Nanobody design against a YgiT-type zinc finger domain-containing protein from Kurthia

Target, possibly one domain of the full protein: MICGTCACKKEKILTSKIYLTMNGELLVGDIPATFCECGIHVSYSVEMEIEDYINEKNNTVTGIVHLSYNEL

Starting nanobody (VHH): QVQLQESGGGLVQAGGSLRLSCAASGQLGYIRTMGWFRQAPGKEREFVALISLSTDFTYYADSVQGRFTISRDNAETTVYLQMNSLKPEDTAVYYCAASGTVRTIYLADYDYWGQGTQVTVSS

Co-folded model of the target and the binder:
Amino acid sequence: MICGTCACKKEKILTSKIYLTMNGELLVGDIPATFCECGIHVSYSVEMEIEDYINEKNNTVTGIVHLSYNEL
Amino acid sequence: QVQLQESGGGLVQAGGSLRLSCAASGQLGYIRTMGWFRQAPGKEREFVALISLSTDFTYYADSVQGRFTISRDNAETTVYLQMNSLKPEDTAVYYCAASGTVRTIYLADYDYWGQGTQVTVSS
């Protein structure tokens, strides 16, 4: 798999990201991503799934809550 | 491609106000977050404020909370930063930025940047 930006080999990885909510933060692990010299890329469709969950939980998350992308 | 153009910078006395605008054009369908960053001379670019384009969720750096307000025009993709109670420490070049990442404060997640607008706050 070749990155269209840098023409380097892309590798499939799992990554973690912290997302803000109204009263807290959601640490989402096991996010499917690709990695190359340009950095880590999470696809639009994966970001949309995470966004839907964040919007649903925006008012109920307090502090830092950890979960896996597979639990969405 | 996304193009961002800032406007509204200038010189203002401490305690005064300015309103920055960022006009966005191009392929906006994949953009999830727009934000403002700033860079003072000799310092690293730092996060100021963000707005989520799906729900208008907003988030601010501690240094500007309560003084700055980010908003947007639903009819046009224009994002505003209302800056009140300005301090000399707010002097910087202000950059509008856009990201396909949801609700991110991290500079590395922003793929599109404007050229910047200078804000100078005199004491």

The site combined a helical face of the target (Y44, E47, M48, E51, D52, I54, N55, N58) with strand residues K17 to L20 and E25, and loop residues T21 and M22. In the starting binder, CDR1 lay against target Y44, CDR2 reached from the helix to target L20, and CDR3 spanned strand and helix. Numbering runs sequentially along each chain and follows no antibody scheme.

All structures were models, and the effects on binding were computed from their interfaces rather than measured. Each candidate was made from the best design up to that point, called the template, and compared with it. All mutations were in the binder.

R32Y, in CDR1, was predicted to be neutral. The arginine had packed against target Y44 and M48, with a hydrogen bond to Y44 and a salt bridge to target E51. The tyrosine lay against target Y44 and E47 and bonded to the Y44 backbone. Binder S52 and T55 picked up hydrogen bonds to target E51, while binder Y30 came away from target Y44. Gains and losses may have cancelled, and the starting design remained the template.

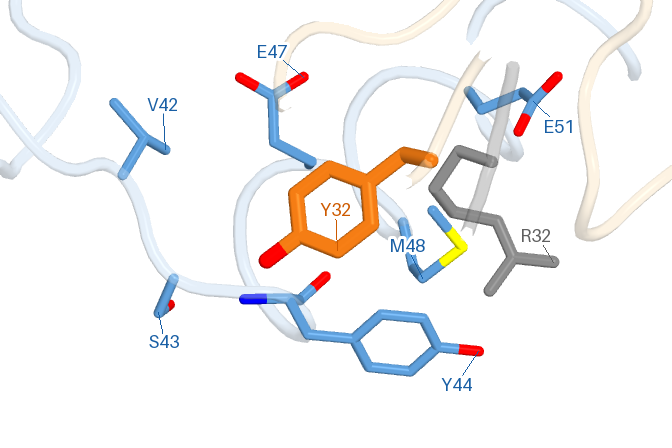
R32Y near target Y44, E47, M48 and E51, with the old side chain gray, the new one orange and target residues blue. Only one of the repeated predictions is pictured each time, with dashes for its possible hydrogen bonds; the discussion ignores those that don't recur across predictions.

With R32T, predicted affinity increased. Threonine kept the packing against target Y44 and M48 but gave up the arginine's hydrogen bond and salt bridge. Binder S52 and T55 again bonded to target E51, although binder R103 lost its bonds to target N55 and N58 and binder F57 left target T21. Since the tyrosine had allowed the same new bonds to E51, the advantage may have come from a compact side chain fitting better against Y44 and M48. This candidate became the template.

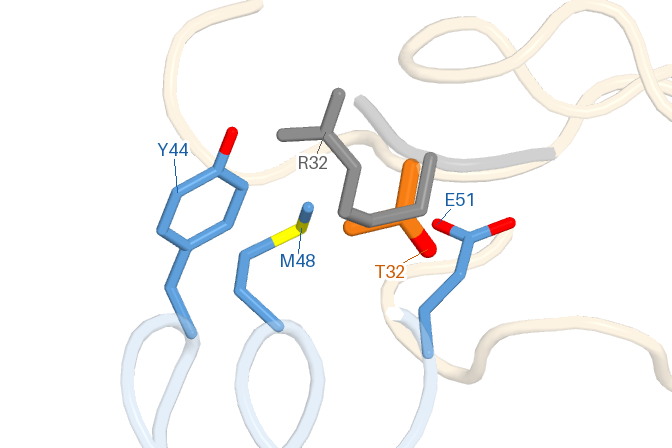
R32T with target Y44, M48 and E51.

The predicted effect of Y30H+T55Q was positive. In CDR1, the histidine only grazed target Y44, against which the tyrosine had packed. In CDR2, the threonine had bonded to target E51; the longer glutamine lay along target E51 and N55 and bonded to target D52 instead. Reaching an additional carboxylate could have helped, but the separate contributions were not established. Both mutations were carried into the template.

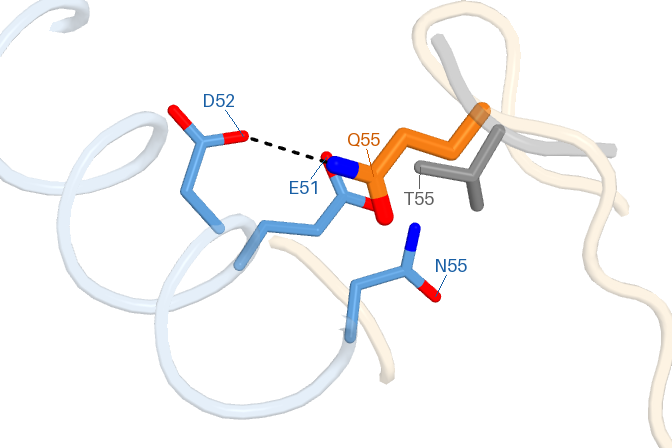
T55Q with target E51, D52 and N55.

Computed binding went down with Q55T+Y106D. The restored threonine traded the bond to target D52 for one to target E51. In CDR3, binder Y106 had rested on target I18 and bonded to target E25, whereas the aspartate made no lasting contact, perhaps being too short and repelled by the glutamate. Binder R103 gained packing against target E51, but binder T32 left target M48 and binder S54 lost its bond to E51. Either mutation could have been responsible, and neither was kept.

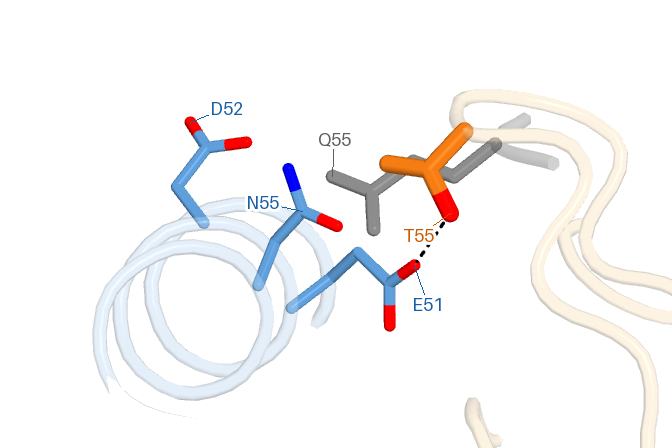
Q55T with target E51, D52 and N55.

V102T, in CDR3, was predicted to be deleterious. The valine sat among target Y19, E47 and E51 and made a backbone hydrogen bond to E47. Threonine kept that bond and added one to E51, but no longer packed against E47. The two side chains have nearly the same shape, so the result suggested that this spot preferred a methyl group to a hydroxyl, which is costly to strip of water. The template kept its valine.

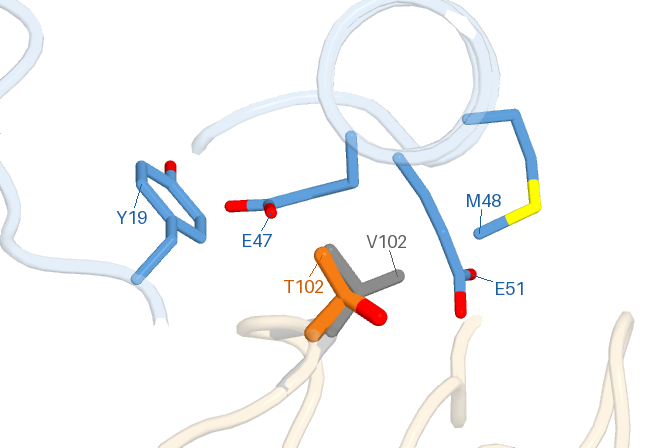
V102T with target Y19, E47, M48 and E51.

For T32R+T101S, predicted affinity decreased sharply. In the template, binder T32 packed against target Y44 and M48, and binder T101 in CDR3 lay against target K17 and E47 with a hydrogen bond to K17. The candidate could not be placed reliably on the target, so its contacts offered no explanation. The pair restored a long side chain at one position and removed a methyl group at the other, and it was dropped without the two effects being separated.

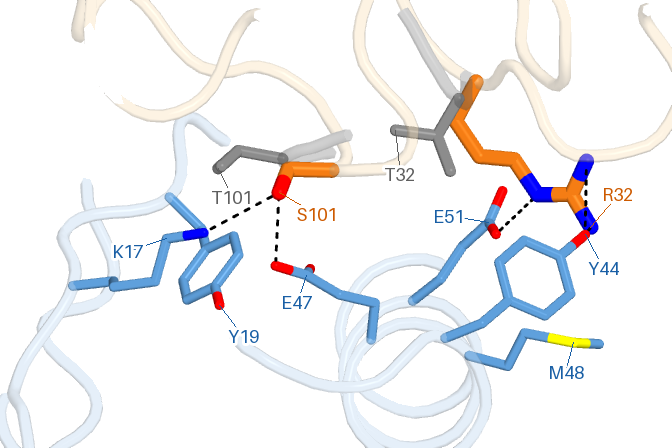
T32R+T101S with target K17, Y19, Y44, E47, M48 and E51.

T101W had a strongly negative predicted effect. It replaced the small hydroxyl-bearing residue next to target K17 and E47 with a large indole, and modelling gave no trustworthy arrangement of the complex. Crowding between the target's strand and helix was a plausible cause, though no new contacts were available to confirm it. The threonine stayed.

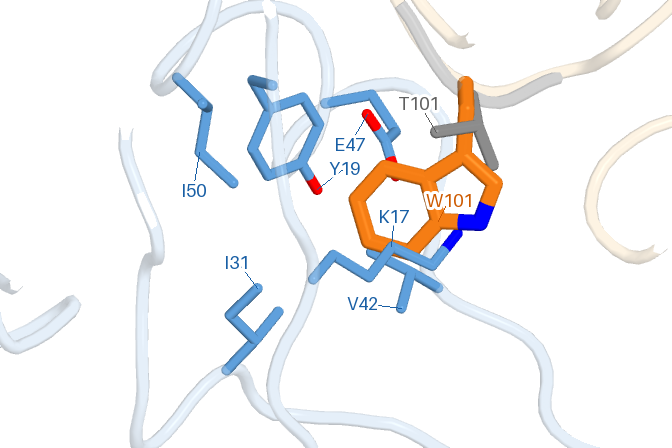
T101W laid onto the template's pose, with target K17, Y19, I31, V42, E47 and I50.

S54K, in CDR2, made computed binding go down. The serine had touched target M48 and bonded to target E51. Lysine kept the M48 contact but bonded to target Y44 instead, forming no salt bridge despite the acidic neighbourhood. A short side chain seemed better placed to reach E51 from here, and the mutation was not retained.

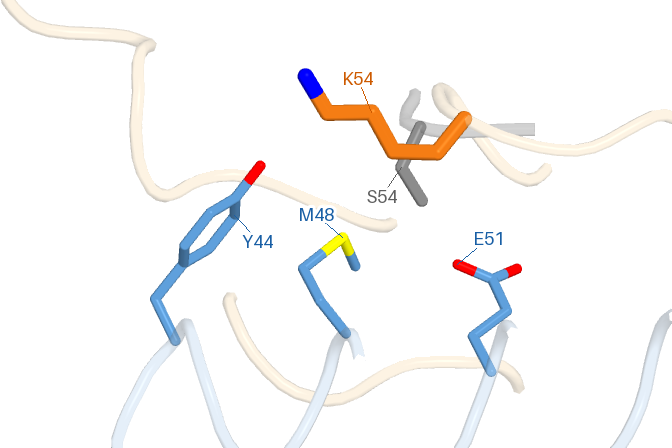
S54K with target Y44, M48 and E51.

S52A, also in CDR2, was predicted to be highly deleterious. Removing the hydroxyl abolished the serine's hydrogen bond to target E51, which the alanine hardly reached. The bond from binder Q55 to target D52 disappeared too. So large an effect from so small a change suggested that the serine both satisfied the carboxylate and helped position the loop. The template was unchanged.

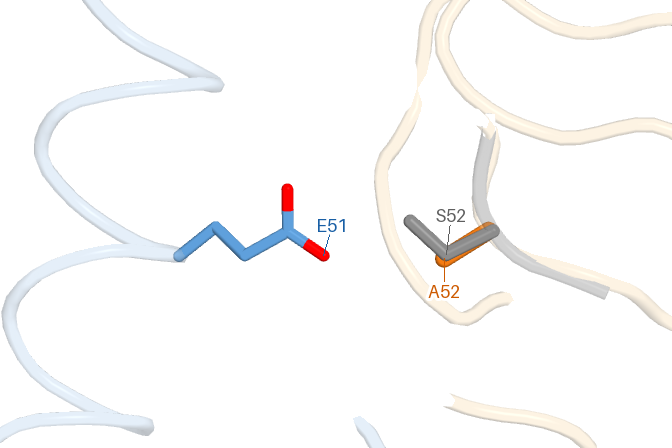
S52A with target E51.

Predicted affinity decreased greatly with V102T+Y106W. The threonine again bonded to target E51 while losing the valine's packing against target E47. The tryptophan lacked the tyrosine's bond to target E25 and only brushed target I18, although binder F57 gained contact with target T21. V102T alone had cost less on the same template, which suggested that the larger ring, with no phenolic hydroxyl, added a penalty of its own. Both mutations were discarded.

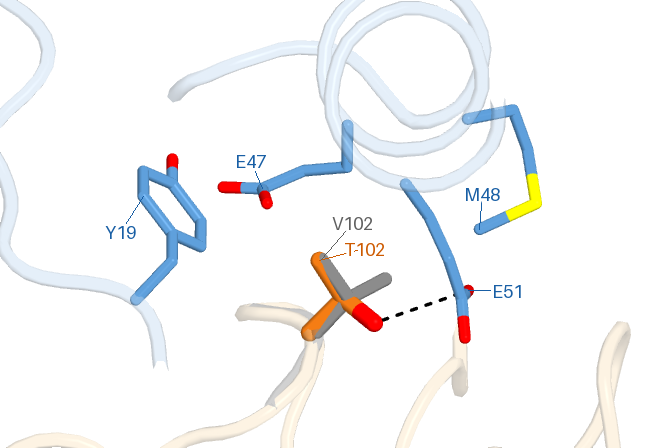
V102T, from the V102T+Y106W candidate, with target Y19, E47, M48 and E51.

I105R, in CDR3, was predicted to be beneficial. The isoleucine had packed against target L20. Arginine preserved that contact and added a salt bridge to target E25. Its hydrocarbon stem could apparently stand in for the isoleucine while its charged tip reached the acidic residue, so a new interaction came without the loss of the old one. The template now carried Y30H+R32T+T55Q+I105R.

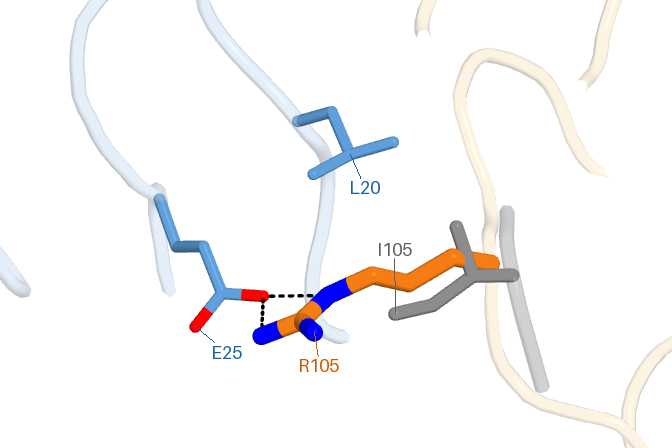
I105R with target L20 and E25.

The reversion T32R, this time on its own, had a negative predicted effect. Arginine packed against target Y44 and M48 just as threonine did, but the salt bridge to target E51 seen in the starting design did not return. The contacts alone did not explain the drop, though it agreed with the earlier preference for a compact residue here. Threonine remained in the template.

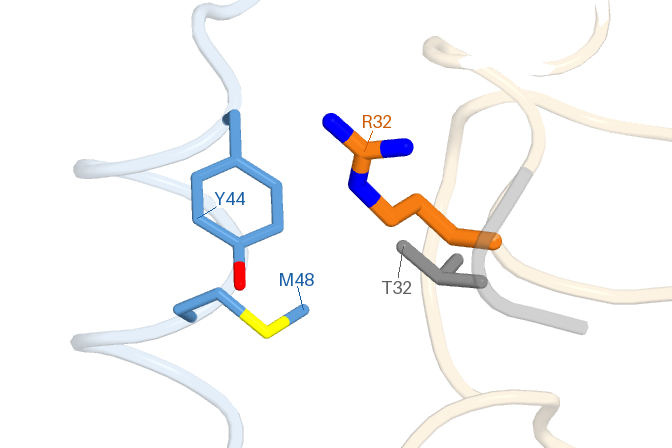
T32R with target Y44 and M48.

Computed binding went down steeply with S54L+R103Y. The leucine touched target Y44, giving up the serine's contact with target M48 and its bond to target E51. In CDR3, binder R103 had packed against target L20 and I54 and held the L20 backbone through both its own backbone and its side chain. Tyrosine kept the packing and the backbone pairing but lost the side-chain bond to L20, bonding to target E51 and N55 instead. Binder Q55 also gained a bond to target N55. The new contacts apparently did not make up for those lost, but the cost could not be assigned to one mutation, and neither was adopted.

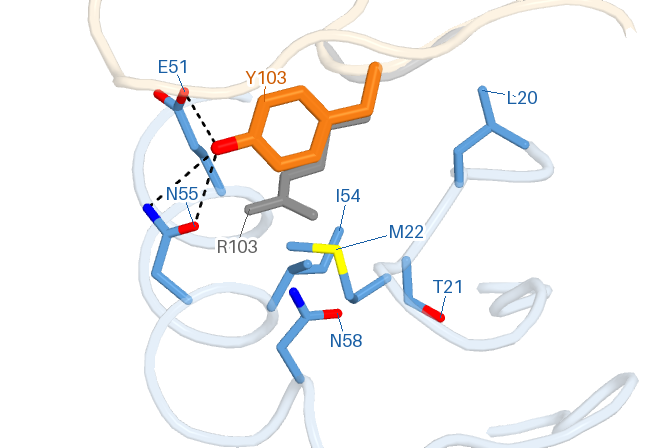
R103Y, from the S54L+R103Y candidate, with target L20, T21, M22, E51, I54, N55 and N58.

For R103Q, the predicted effect was strongly negative. Glutamine reproduced the arginine's hydrogen bonding to the target L20 backbone but no longer packed against target L20 or I54, and binder T32 lost contact with target M48. Those bonds were therefore not sufficient. Since the tyrosine candidate had fared poorly with the packing intact, arginine's combination of length, bonding and positive charge may have been what suited this position. It was kept.

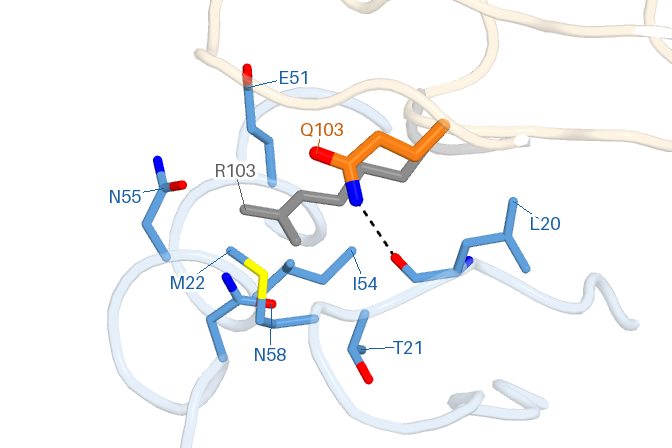
R103Q with target L20, T21, M22, E51, I54, N55 and N58.

With T101G, predicted affinity decreased. In this template the threonine packed against target K17, Y19 and E47 and bonded to K17, whereas glycine was left with only faint contact to K17 and E47. Glycine probably left the space unfilled and may have loosened the loop. Together with the tryptophan result, this pointed to a need for a modestly sized side chain, and the template kept T101.

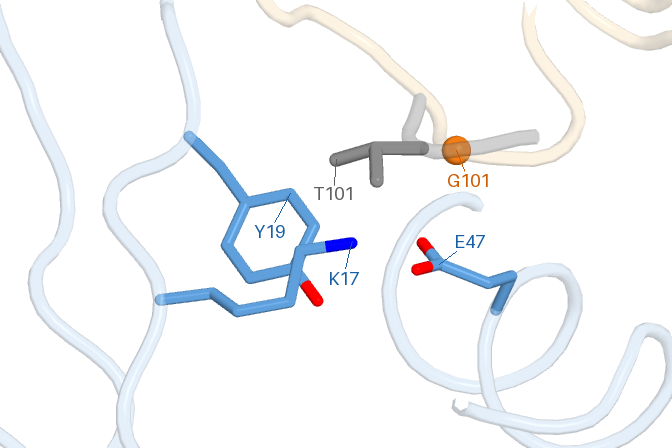
T101G with target K17, Y19 and E47.

V102T+R103Q was predicted to be severely deleterious. It altered adjacent CDR3 residues that had together covered target Y19, L20, E47, E51 and I54, and no dependable binding geometry emerged. Each mutation had already lowered computed binding alone, and there was no sign that one compensated for the other. The pair was set aside.

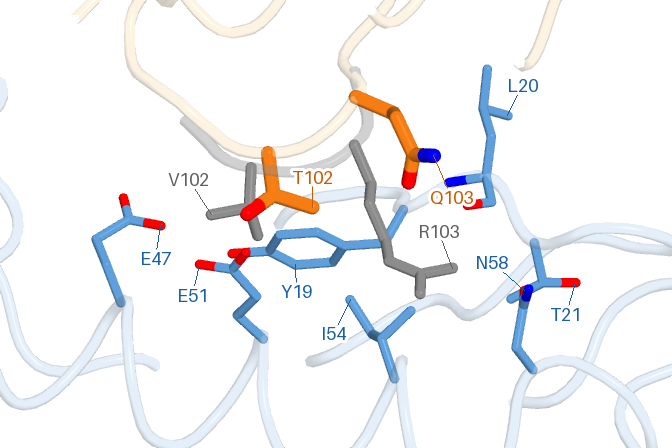
V102T+R103Q with target Y19, L20, E47, E51 and I54.

S52I caused a large decrease in predicted affinity. Isoleucine could not supply the serine's hydrogen bond to target E51, and the position of this candidate on the target was too uncertain for contacts to be read. As with alanine, the missing hydroxyl was a likely cause, possibly compounded by a branched hydrocarbon beside the carboxylate. The serine stayed.

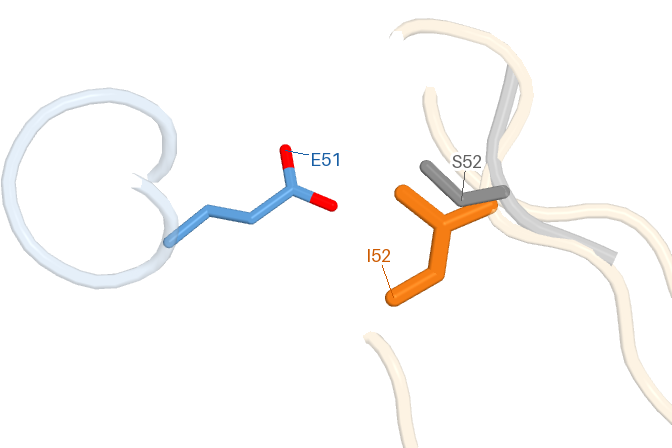
S52I laid onto the template's pose, with target E51.

Y59W, in CDR2, left computed binding essentially unchanged. The tyrosine had rested on target L20, and the tryptophan did the same while extending to target M22. This hydrophobic patch seemed to accept either ring, with no clear return from the extra contact. The template kept the tyrosine.

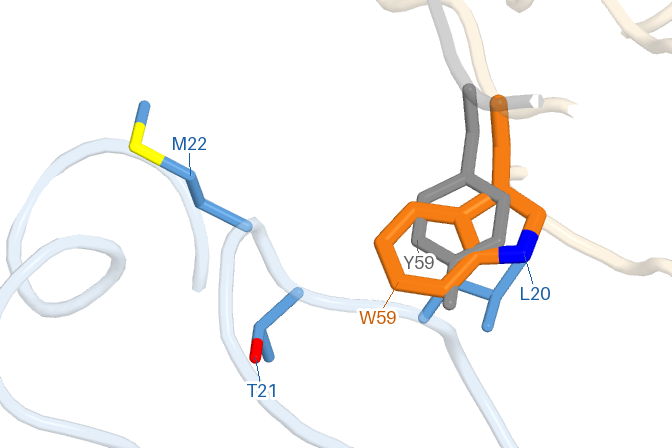
Y59W with target L20, T21 and M22.

Computed binding went down heavily with V102L. Leucine retained the valine's contacts with target Y19 and E51 and the backbone bond to target E47, but lost the packing against E47. Nearby, binder T101 came away from target Y19 and E47, and binder Q55 from target N55, while binder R103 gained a bond to N55. The larger side chain probably displaced its neighbours. Taken with V102T, this suggested that the position needed both the size and the nonpolar character of valine, and the mutation was not kept.

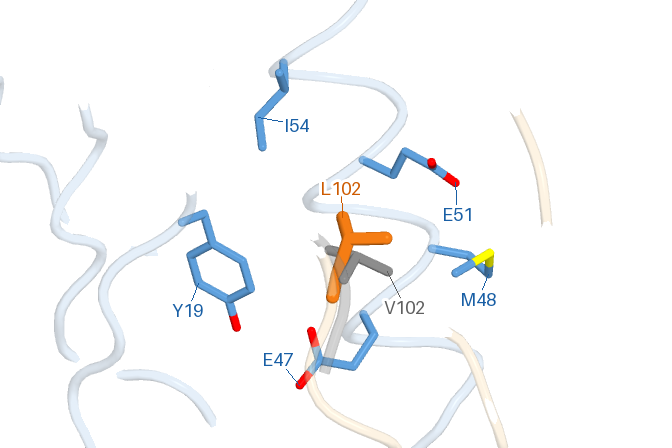
V102L with target Y19, E47, M48, E51 and I54.

The best design overall carried Y30H+R32T+T55Q+I105R. Its predicted affinity was far higher than that of the starting nanobody, and its modelled interface was of moderate confidence.

Final sequence: QVQLQESGGGLVQAGGSLRLSCAASGQLGHITTMGWFRQAPGKEREFVALISLSQDFTYYADSVQGRFTISRDNAETTVYLQMNSLKPEDTAVYYCAASGTVRTRYLADYDYWGQGTQVTVSS

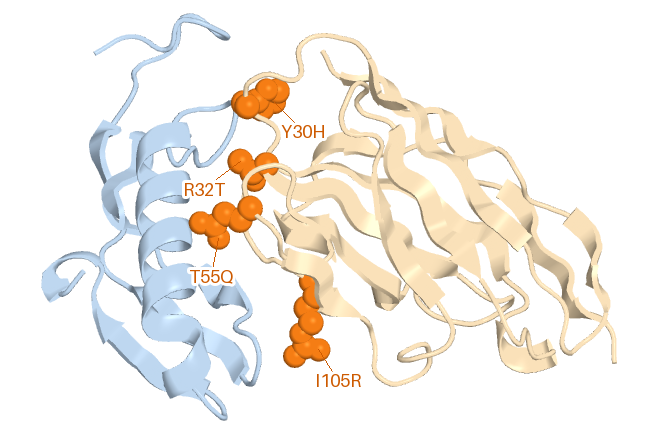
The final complex, with the target pale blue, the binder pale orange and side chains that differ from the start shown as orange spheres.

Along the target's helix, the predictions favored small, closely fitting side chains: threonine at binder position 32 against target Y44 and M48, and serines at binder positions 52 and 54 to donate hydrogen bonds to target E51. Glutamine at binder position 55 reached target D52, although its predicted benefit was seen only together with Y30H. Between helix and strand, the preferred residues were binder T101 beside target K17 and binder V102 against target Y19, E47 and E51.

Toward the target's strand, the predictions favored longer side chains that combined packing with a polar tip. Binder R103 held the target L20 backbone and covered target I54, while binder R105 packed on L20 and paired with target E25. Binder Y106 lay on target I18 and also bonded to E25, though it was only ever changed alongside another mutation. Binder F57 and Y59 supplied aromatic cover for target L20, with tryptophan tolerated at position 59.

The predictions argued against removing the hydroxyl at binder position 52, lengthening position 54, making position 101 much larger or smaller, making position 102 polar or bulkier, and replacing R103. Positive charge was not a general answer to this acidic surface: it was favored at binder position 105, where it found a partner and preserved the packing, but not at positions 32 or 54.